# Helix Packing Against an HxlR-Type Domain: A Case Study

The target is an HTH hxlR-type domain-containing protein from Mycobacteriales.

Target sequence: MQAGAYIDSVSESSTLAYDVFAKKCPSRQVFEHVTGKWGALVLGTLGTGPQRFGEIRAQVEGISDRMLTQTLRTLCDDGLAVRATASPAHPDYQLTDAGQVVAVAVRTLIAAVEAAMERGAGG

Starting binder sequence: MKEEKKKFTEEELEEIERESKEKFSKNVEEFLKKVKGLTPRQKELVYKIGKAVLEMLIEVIKRANKQ

Computed backbone of the complex, before any changes:
């Protein structure tokens, strides 16, 4: 094994998470996980930066601890998020680079829908 | 606030699709310029996957709008 070449290809955690994401069938799995009850909301919330479990829970109205745990585990398994081990005062979860791109898809669609609803409210 | 009971017209759905695709492309390109952990080829793949996700989400909205 050529350590230099291998290190270049997986030298950063975002590169490793990308390999996991690309290897799975991301359009199908990402579709199911992102369009499920809570996936889109959690992804959108993490799009603003790393957050602790409790911070995500507070922003995603109505989500239970069990559902948030399951949603975050699923996003991590898909290579869209990573769990950072830090003190309780530091972020527990953050998006990978692939996760951030998917989060932009979610946030831009939500914004376009909200704009359309505001335009229609007058009619 | 969530959608009210109003269904979108076809024109509204087309505008939602166009607007979201334009903003997606711009925002993702800006983000990926700053990313240092991916090769250009990896960035292109991530972009295509994100675009596919957006298209799938748009289809979810279109199907929900018909029901």
């Amino acid at each position: 094994m050529q350590a230099g070449a291998y290190i270049d290809s997986v030298s950063e955690s975002s590169t490793l998470a990308y390999d996991v994401f690309a290897k799975k069938c991301p359009s199908r799995q990402v579709f199911e996980h992102v369009t499920g009850k809570w996936g889109a909301l959690v992804l959108g919330t993490l799009g603003t930066g790393p957050q602790r479990f409790g911070e995500i829970r507070a922003q995603v109205e109505g989500i239970s601890d069990r559902m948030l745990t399951q949603t975050l585990r699923t996003l991590c398994d898909d290579g869209l998020a990573v769990r950072a081990t830090a003190s309780p005062a530091h972020p527990d979860y953050q998006l990978t680079d692939a996760g951030q791109v998917v989060a932009v898809a979610v946030r831009t669609l939500i914004a376009a829908v909200e704009a359309a609803m505001e335009r229609g409210a007058g009619g | 606030m969530k959608e009210e009971k109003k269904k979108f017209t076809e024109e509204e759905l087309e505008e939602i699709e166009r607007e979201s695709k334009e903003k997606f492309s711009k925002n993702v390109e800006e983000f990926l310029k700053k990313v240092k952990g991916l090769t250009p080829r990896q960035k292109e793949l991530v972009y295509k996957i994100g675009k596919a996700v957006l298209e799938m989400l748009i289809e979810v909205i279109k199907r929900a709008n018909k029901q």

Structures and outcomes alike are computed, not measured: each effect on binding is judged from a predicted complex and the quality of its interface.

## Ser20 to Met and Ile61 to Trp

Ser20, in the binder's first helix, and Ile61, in its second, both pack against the target's Leu109. This mutant replaces them with Met and Trp, two larger side chains converging on one target residue. It ranks far lower than the starting design, which remains the best design so far. The model finds no dependable placement, so no new contacts can be read. Crowding around Leu109 is a plausible cause, though the pair cannot be separated.

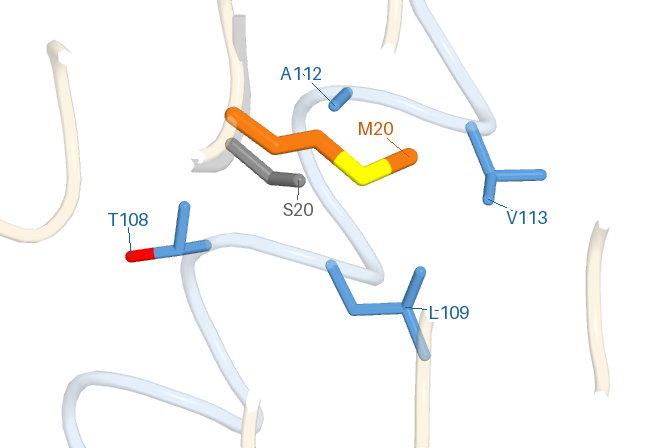
Ser20 to Met, with the old side chain in gray, the new one in orange and target residues including Leu109 and Ala112 in blue. Dashes in these pictures mark polar contacts in a single prediction; the description keeps to bonds found in a majority of the models.

## Glu3 to Thr and Phe31 to Leu

Glu3 lies in the N-terminal loop and has no steady partner. Phe31, in helix 1, lies against the target's Asp97, Gln100 and Val101. With Thr and Leu in their places, the mutant ranks far lower, and the starting design is kept. Its predicted position is unreliable. Leu is nonpolar like Phe but smaller and without the aromatic ring, so it may cover this patch less well.

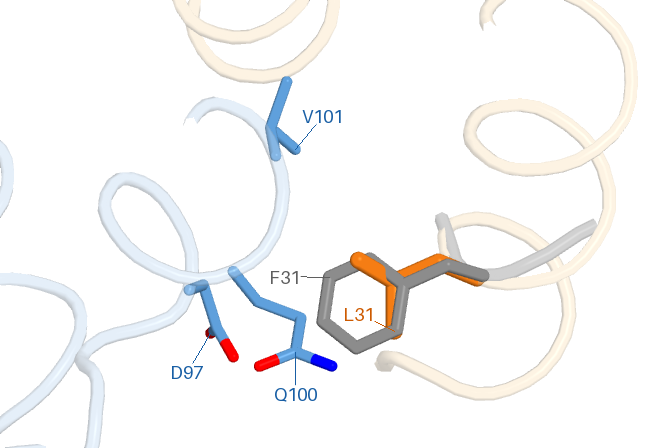
Phe31 to Leu, laid onto the earlier design's pose, near target residues Asp97, Gln100 and Val101.

## Phe8 to Glu and Leu54 to Met

Phe8, a loop residue, rests on the target's Val113, Ala116 and Met117. Leu54, in helix 2, touches Ala105. One substitution puts a negative charge on a greasy patch; the other trades one nonpolar side chain for another. The mutant ranks far lower and is set aside, with no trustworthy pose to inspect. The charge of Glu8 is the more obvious liability, but Met54 is not cleared.

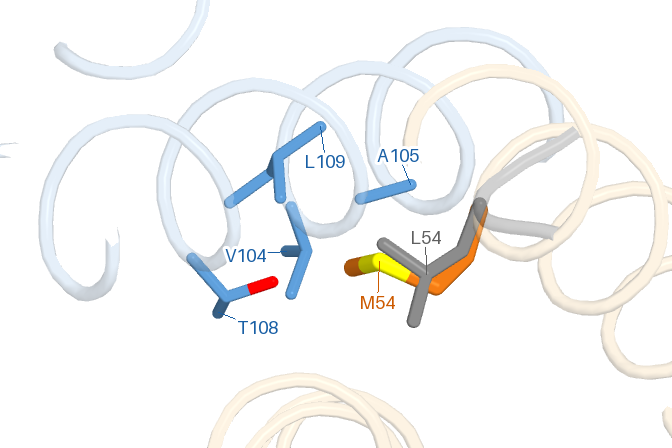
Leu54 to Met, laid onto the earlier design's pose, near target residues Ala105 and Leu109.

## Lys23 to Arg and Leu54 to Tyr

Lys23, in helix 1, packs along the target's Thr108, while Leu54 again faces Ala105. Arg keeps the positive charge at 23; Tyr brings a bulky ring and a hydroxyl to 54. This mutant also ranks far lower, leaving the starting design in front, and its binding pose is not resolved. Tyr may be too large or too polar beside Ala105, but Arg23 could contribute.

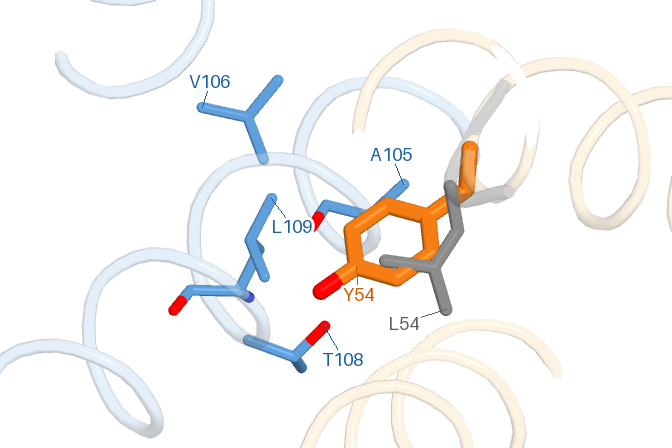
Leu54 to Tyr, laid onto the earlier design's pose, near target residues Ala105, Val106 and Leu109.

## Glu12 to Asn and Asn27 to Asp

Both residues are in helix 1. Glu12 has no steady contact, and Asn27 only grazes the target's Val104 and Thr108. The substitutions remove a negative charge at 12 and add one at 27. The mutant ranks lower, so neither is carried forward. Asn12 still finds no partner, Asp27 keeps the same light contacts, and Ser20 gains Thr108. A charge beside Val104 may be unwelcome, but the contacts barely explain the drop.

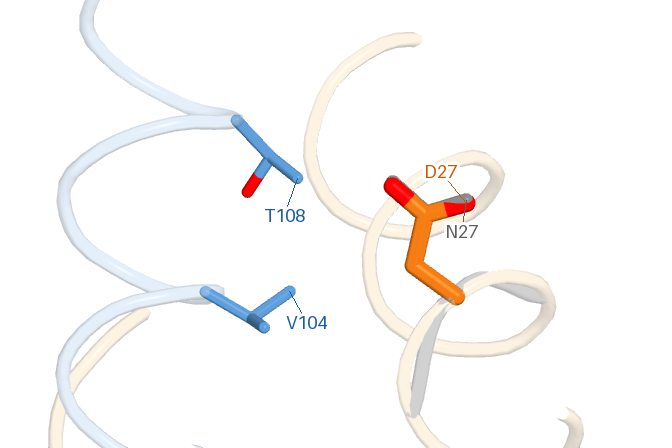
Asn27 to Asp, with the old binder laid onto the new pose, near target residues Val104 and Thr108.

## Glu3 to Thr and Gln42 to Leu

Thr appears at loop position 3 again, now alongside a change in helix 2, where Gln42 packs on the target's Tyr18. Leu there is nonpolar and cannot hydrogen-bond through its side chain. The mutant ranks lower; the starting design stands. Thr3 picks up Met117, but Leu42 loses Tyr18 and the whole pose shifts. The lost contact may outweigh the gained one.

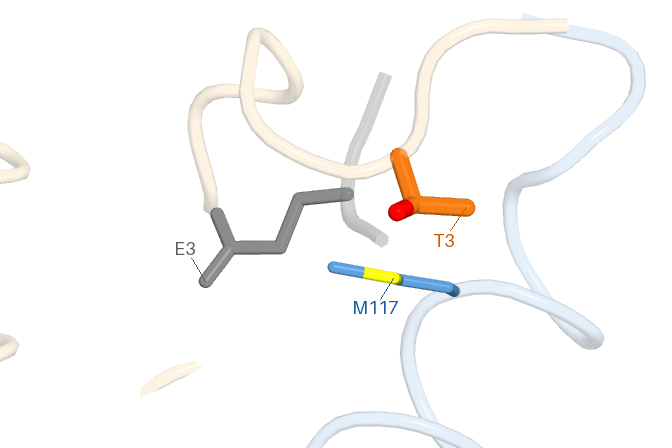
Glu3 to Thr, with the old binder laid onto the new pose, near target residue Met117.

## Val35 to His and Leu45 to Tyr

Val35, in the loop between the helices, sits against the target's Asp97; Leu45, in helix 2, packs on Tyr18. His offers Asp97 a polar partner, and Tyr enlarges the side chain at 45. The mutant ranks lower and is dropped. His35 does hydrogen-bond to Asp97, and Leu38 reaches that residue too, but Tyr45 leaves Tyr18 for faint contacts with Phe21, Ala22 and Cys25. The new polar contact apparently does not make up for the poorer packing at 45.

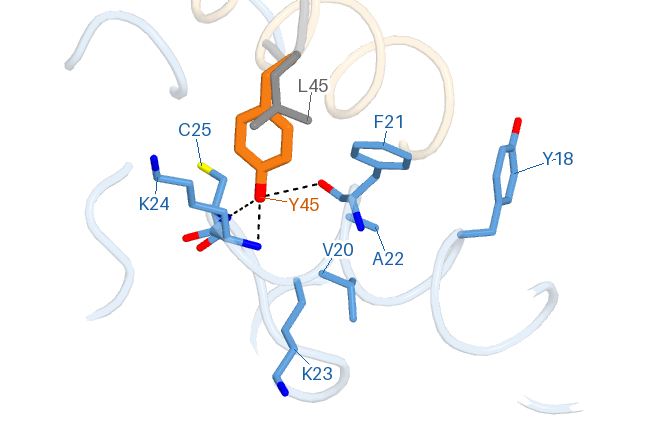
Leu45 to Tyr, near target residues Tyr18, Phe21, Ala22 and Cys25.

## Leu45 to Arg and Ile49 to Phe

Both positions are in helix 2. Leu45 packs on the target's Tyr18, and Ile49 on Phe21. Arg brings length and positive charge; Phe brings a larger, aromatic surface. This mutant ranks higher than the starting design and becomes the best design so far, with both substitutions carried forward. Arg45 now lies against Ala17, while Phe49 covers Phe21, Phe31 and Val102. The broader nonpolar contact of Phe49 is a likely benefit, but the two changes are not tested apart.

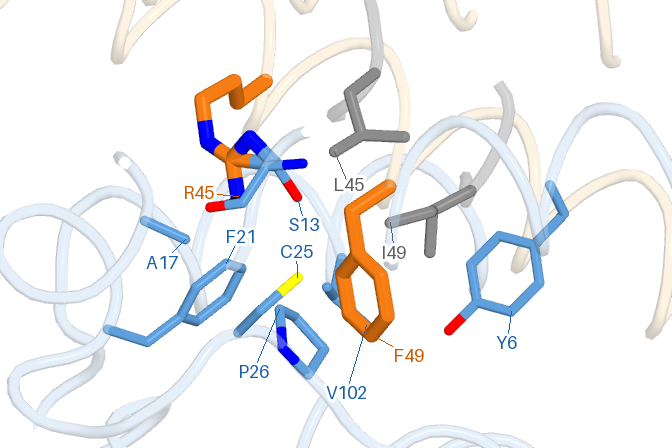
Ile49 to Phe and Leu45 to Arg, near target residues Ala17, Phe21 and Val102.

## Phe24 to Thr and Phe49 to Met

In helix 1, Phe24 packs on the target's Val101, Val104 and Ala105. Phe49 spans Phe21, Phe31 and Val102. Both aromatic rings are removed, one for a small polar residue and one for a flexible nonpolar chain. The mutant ranks far lower, so the Arg45 and Phe49 design is retained. No settled pose emerges. Losing two aromatic surfaces at once probably weakens the packing, with the share of each unknown.

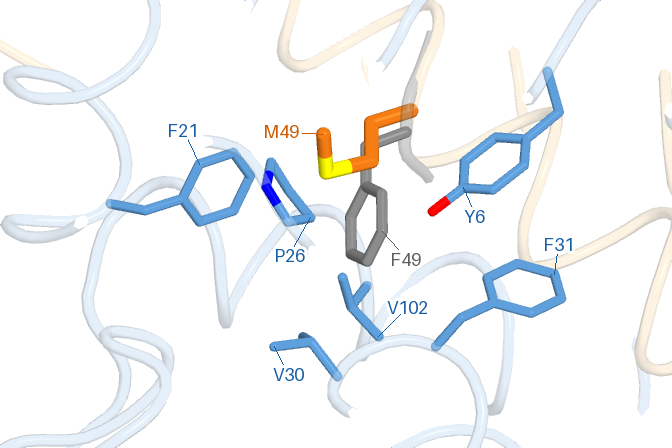
Phe49 to Met, laid onto the earlier design's pose, near target residues Phe21, Phe31 and Val102.

## Glu4 to Met and Phe24 to Val

Glu4, in the N-terminal loop, has no steady contact. Phe24 is tested again, this time with Val, which stays nonpolar but is much smaller. Once more the mutant ranks far lower, and the best design so far is unchanged. The computed complex is too uncertain to give contacts. Val probably fills less of the space by Val101, Val104 and Ala105, although Met4 may also matter.

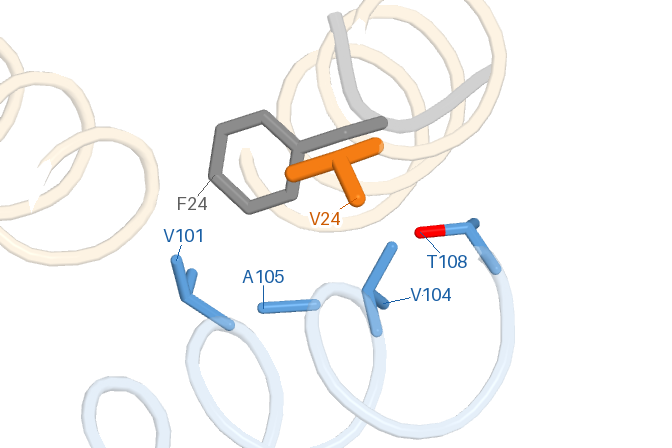
Phe24 to Val, laid onto the earlier design's pose, near target residues Val101, Val104 and Ala105.

## Glu15 to Lys and Leu54 to Phe

Glu15, in helix 1, lightly touches the target's Arg119. Leu54 now packs on both Ala105 and Leu109. Lys reverses the charge at 15, and Phe enlarges 54. The mutant ranks lower and is not adopted. Lys15 places like charge near Arg119, Glu19 loses its salt bridge to that residue, and Phe54 keeps only Ala105. As the pose shifts, Arg45 and Val46 gain Phe21 and Phe49 gains Val30, but Lys23 loses Thr108. Repulsion at Arg119 is a reasonable suspect.

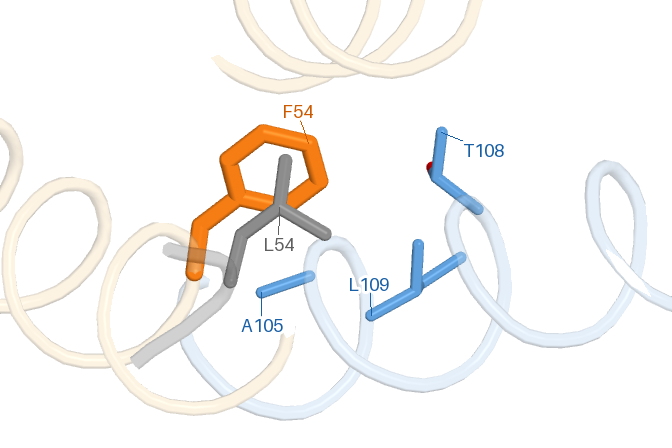
Leu54 to Phe, near target residues Ala105, Thr108 and Leu109.

## Glu12 to Asp and Leu54 to Val

In the best design so far, Glu12 brushes the target's Ala116 and Gly120, and Leu54 packs on Ala105 and Leu109. Asp and Val are each shorter than the residue they replace. The mutant ranks far lower, and its parent stays in place. Asp12 loses its light contacts; Val54 holds Ala105 but not Leu109, which Ile58 also gives up, while Val53 gains Ala105. The shorter side chains may simply reach less of the target.

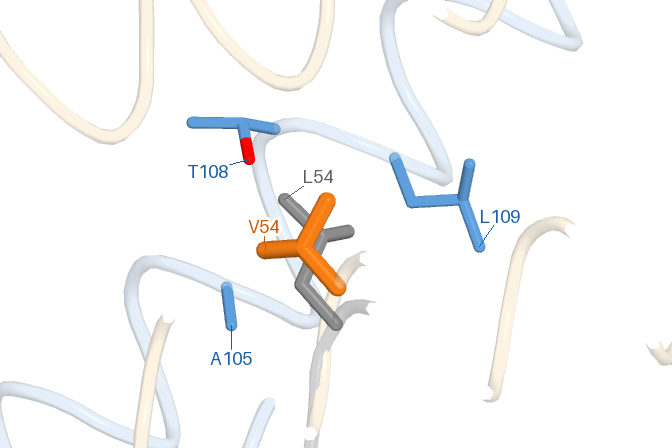
Leu54 to Val, near target residues Ala105, Thr108 and Leu109.

## Tyr47 to Phe and Leu57 to Gln

Both changes are in helix 2. Tyr47 just meets the target's Val101, and Phe would remove only its hydroxyl. Leu57 packs on Thr35, Val106 and Leu109, where Gln would introduce a polar amide. The mutant ranks far lower, and neither substitution is kept. The prediction yields no firm pose. Gln57 looks costly in such largely nonpolar surroundings, though Phe47 cannot be excluded.

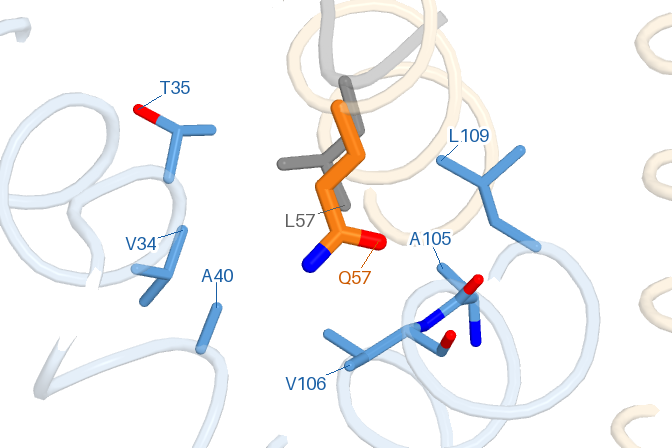
Leu57 to Gln, laid onto the earlier design's pose, near target residues Thr35, Val106 and Leu109.

## Lys23 to Tyr and Val28 to Ile

Lys23 packs on the target's Thr108, and Val28, one helix 1 neighbor along, on Val101 and Val104. Tyr replaces a charged chain with a ring; Ile adds a little nonpolar bulk. The mutant ranks far lower, and the previous best is retained. Tyr23 only skims Thr108, while Ile28 keeps both valines. The pose moves: Ala52 gains Phe31, but Phe24 and Leu32 lose Val101, and Val46 loses Ala98. The added bulk may disturb the fit of helix 1.

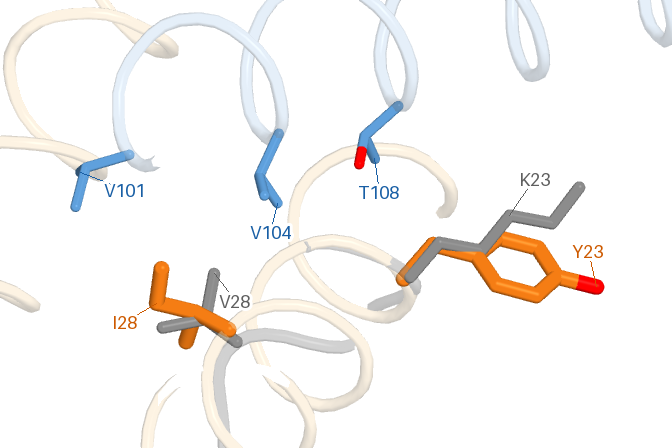
Val28 to Ile and Lys23 to Tyr, with the old binder laid onto the new pose, near target residues Val101, Val104 and Thr108.

## Arg45 to Leu and Leu57 to Ile

This mutant returns position 45 to its original Leu, giving up an Arg that packs on the target's Ala17. It also swaps Leu57, which touches Thr35, Val106 and Leu109, for the similarly sized Ile. It ranks far lower, so Arg45 and Leu57 both stay. There is no reliable pose, and nothing in the contacts explains so large a fall.

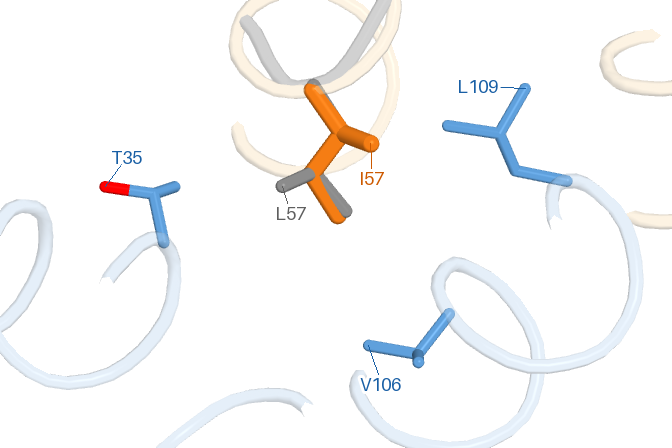
Leu57 to Ile, laid onto the earlier design's pose, near target residues Thr35, Val106 and Leu109.

## Val35 to Arg and Phe49 to Arg

Val35 packs on the target's Asp97, and Phe49 on Phe21, Phe31 and Val102. Both become Arg: one beside an acid, the other in a nonpolar pocket. The mutant ranks lower and is discarded. Arg35 forms a salt bridge with Asp97, yet Arg49 abandons its old partners, its side chain hydrogen-bonding to the backbone of Asp78. The pose shifts, with contacts gained and lost elsewhere. Losing Phe49's nonpolar surface probably costs more than the salt bridge returns.

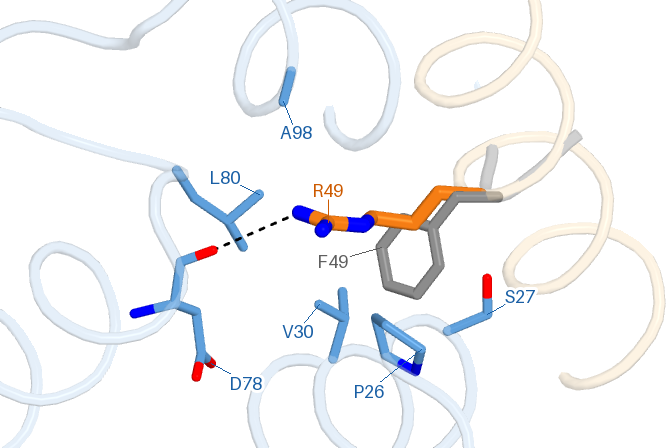
Phe49 to Arg, with the old binder laid onto the new pose, near target residues Val30, Asp78 and Ala98.

## Lys23 to Leu and Leu54 to Arg

Lys23 lies along the target's Thr108, and Leu54 packs on Ala105 and Leu109. Here the charge leaves 23 and a new one arrives at 54. The mutant ranks far lower; the best design so far holds. Leu23 keeps Thr108, but Arg54 barely meets Ala105 and loses Leu109. The pose shifts as Leu38 gains Asp97 and Leu32 loses Val101. A charged side chain is probably a poor match for the nonpolar surface facing 54.

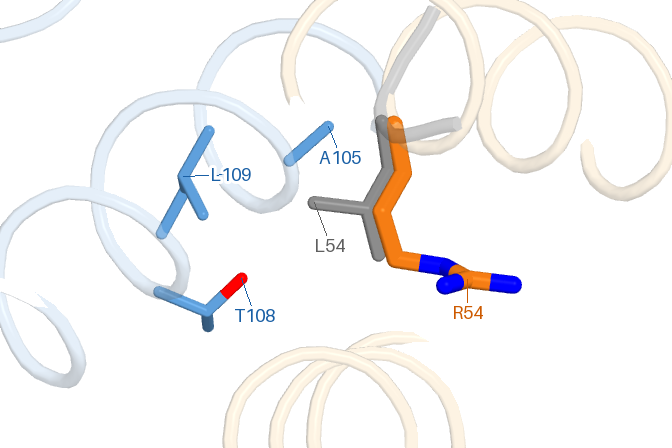
Leu54 to Arg, near target residues Ala105, Thr108 and Leu109.

## Glu12 to Gln and Ser20 to Ala

Both residues are in helix 1. Glu12 brushes the target's Ala116 and Gly120, and Ser20 packs on Leu109. Gln removes a charge while keeping similar length; Ala removes a hydroxyl. The mutant ranks higher, and both substitutions enter the new best design. Gln12 keeps only a light touch on Gly120, and Ala20 still packs on Leu109. Elsewhere, Leu38 and Gln42 gain Tyr18, and Arg45's side chain hydrogen-bonds to the backbone of Ala22, while Leu57 loses Leu109. Ala may suit nonpolar Leu109 better than Ser, but the distant gains are not explained by either substitution.

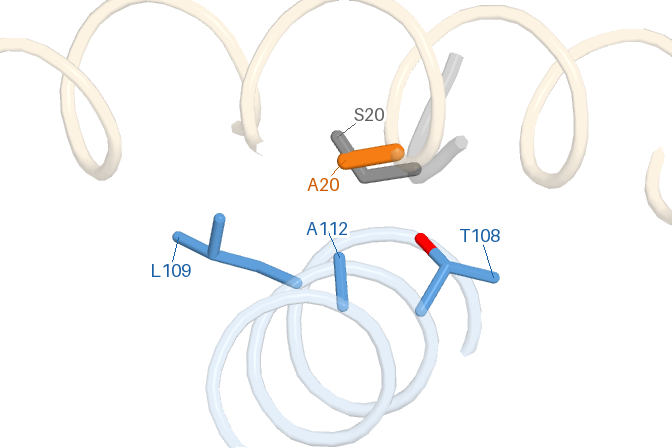
Ser20 to Ala, near target residues Thr108, Leu109 and Ala112.

## The Final Design

This last mutant is the best overall. It differs from the start by Gln12, Ala20, Arg45 and Phe49, and is predicted to rank far higher.

Final binder sequence: MKEEKKKFTEEQLEEIEREAKEKFSKNVEEFLKKVKGLTPRQKERVYKFGKAVLEMLIEVIKRANKQ

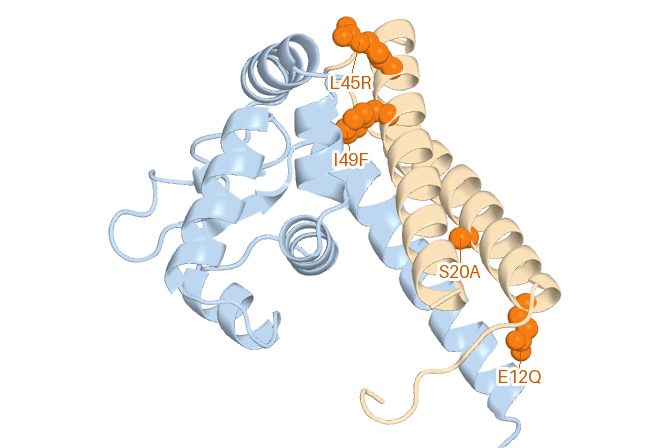
The whole final complex, with the target in pale blue, the binder in pale orange and the side chains that differ from the start as orange spheres.

## What This Target Wants from a Binder

The predictions favor a largely nonpolar interface built from both helices. In helix 1, Phe24 and Phe31 cover the target's Val101 and its neighbors; every smaller replacement tried there ranks far lower, always beside a second change. Position 20 favors a small side chain: Ala is in the best design, whereas Met appears in a mutant that falls far.

In helix 2, Leu54 faces Ala105 and Leu109. Met, Tyr, Phe, Val and Arg all accompany lower rankings, so keeping Leu is the safest reading. Leu57 likewise outlasts Gln and Ile. Position 49 favors Phe, which reaches Phe21, Phe31 and Val102, over Met or Arg. Arg suits position 45, where its side chain is modelled bonding to the backbones of Ala22 and Cys25.

Polar contacts help at the edges, as with Glu19 and Arg119, so positive charge near Arg119 is best avoided. A new polar contact is not enough by itself: His35 and Arg35 both engage Asp97 in mutants that rank lower. Lys23 is worth keeping beside Thr108, since Arg, Tyr and Leu all come with large drops. Because the substitutions were made in pairs, these are preferences to test singly, not settled rules.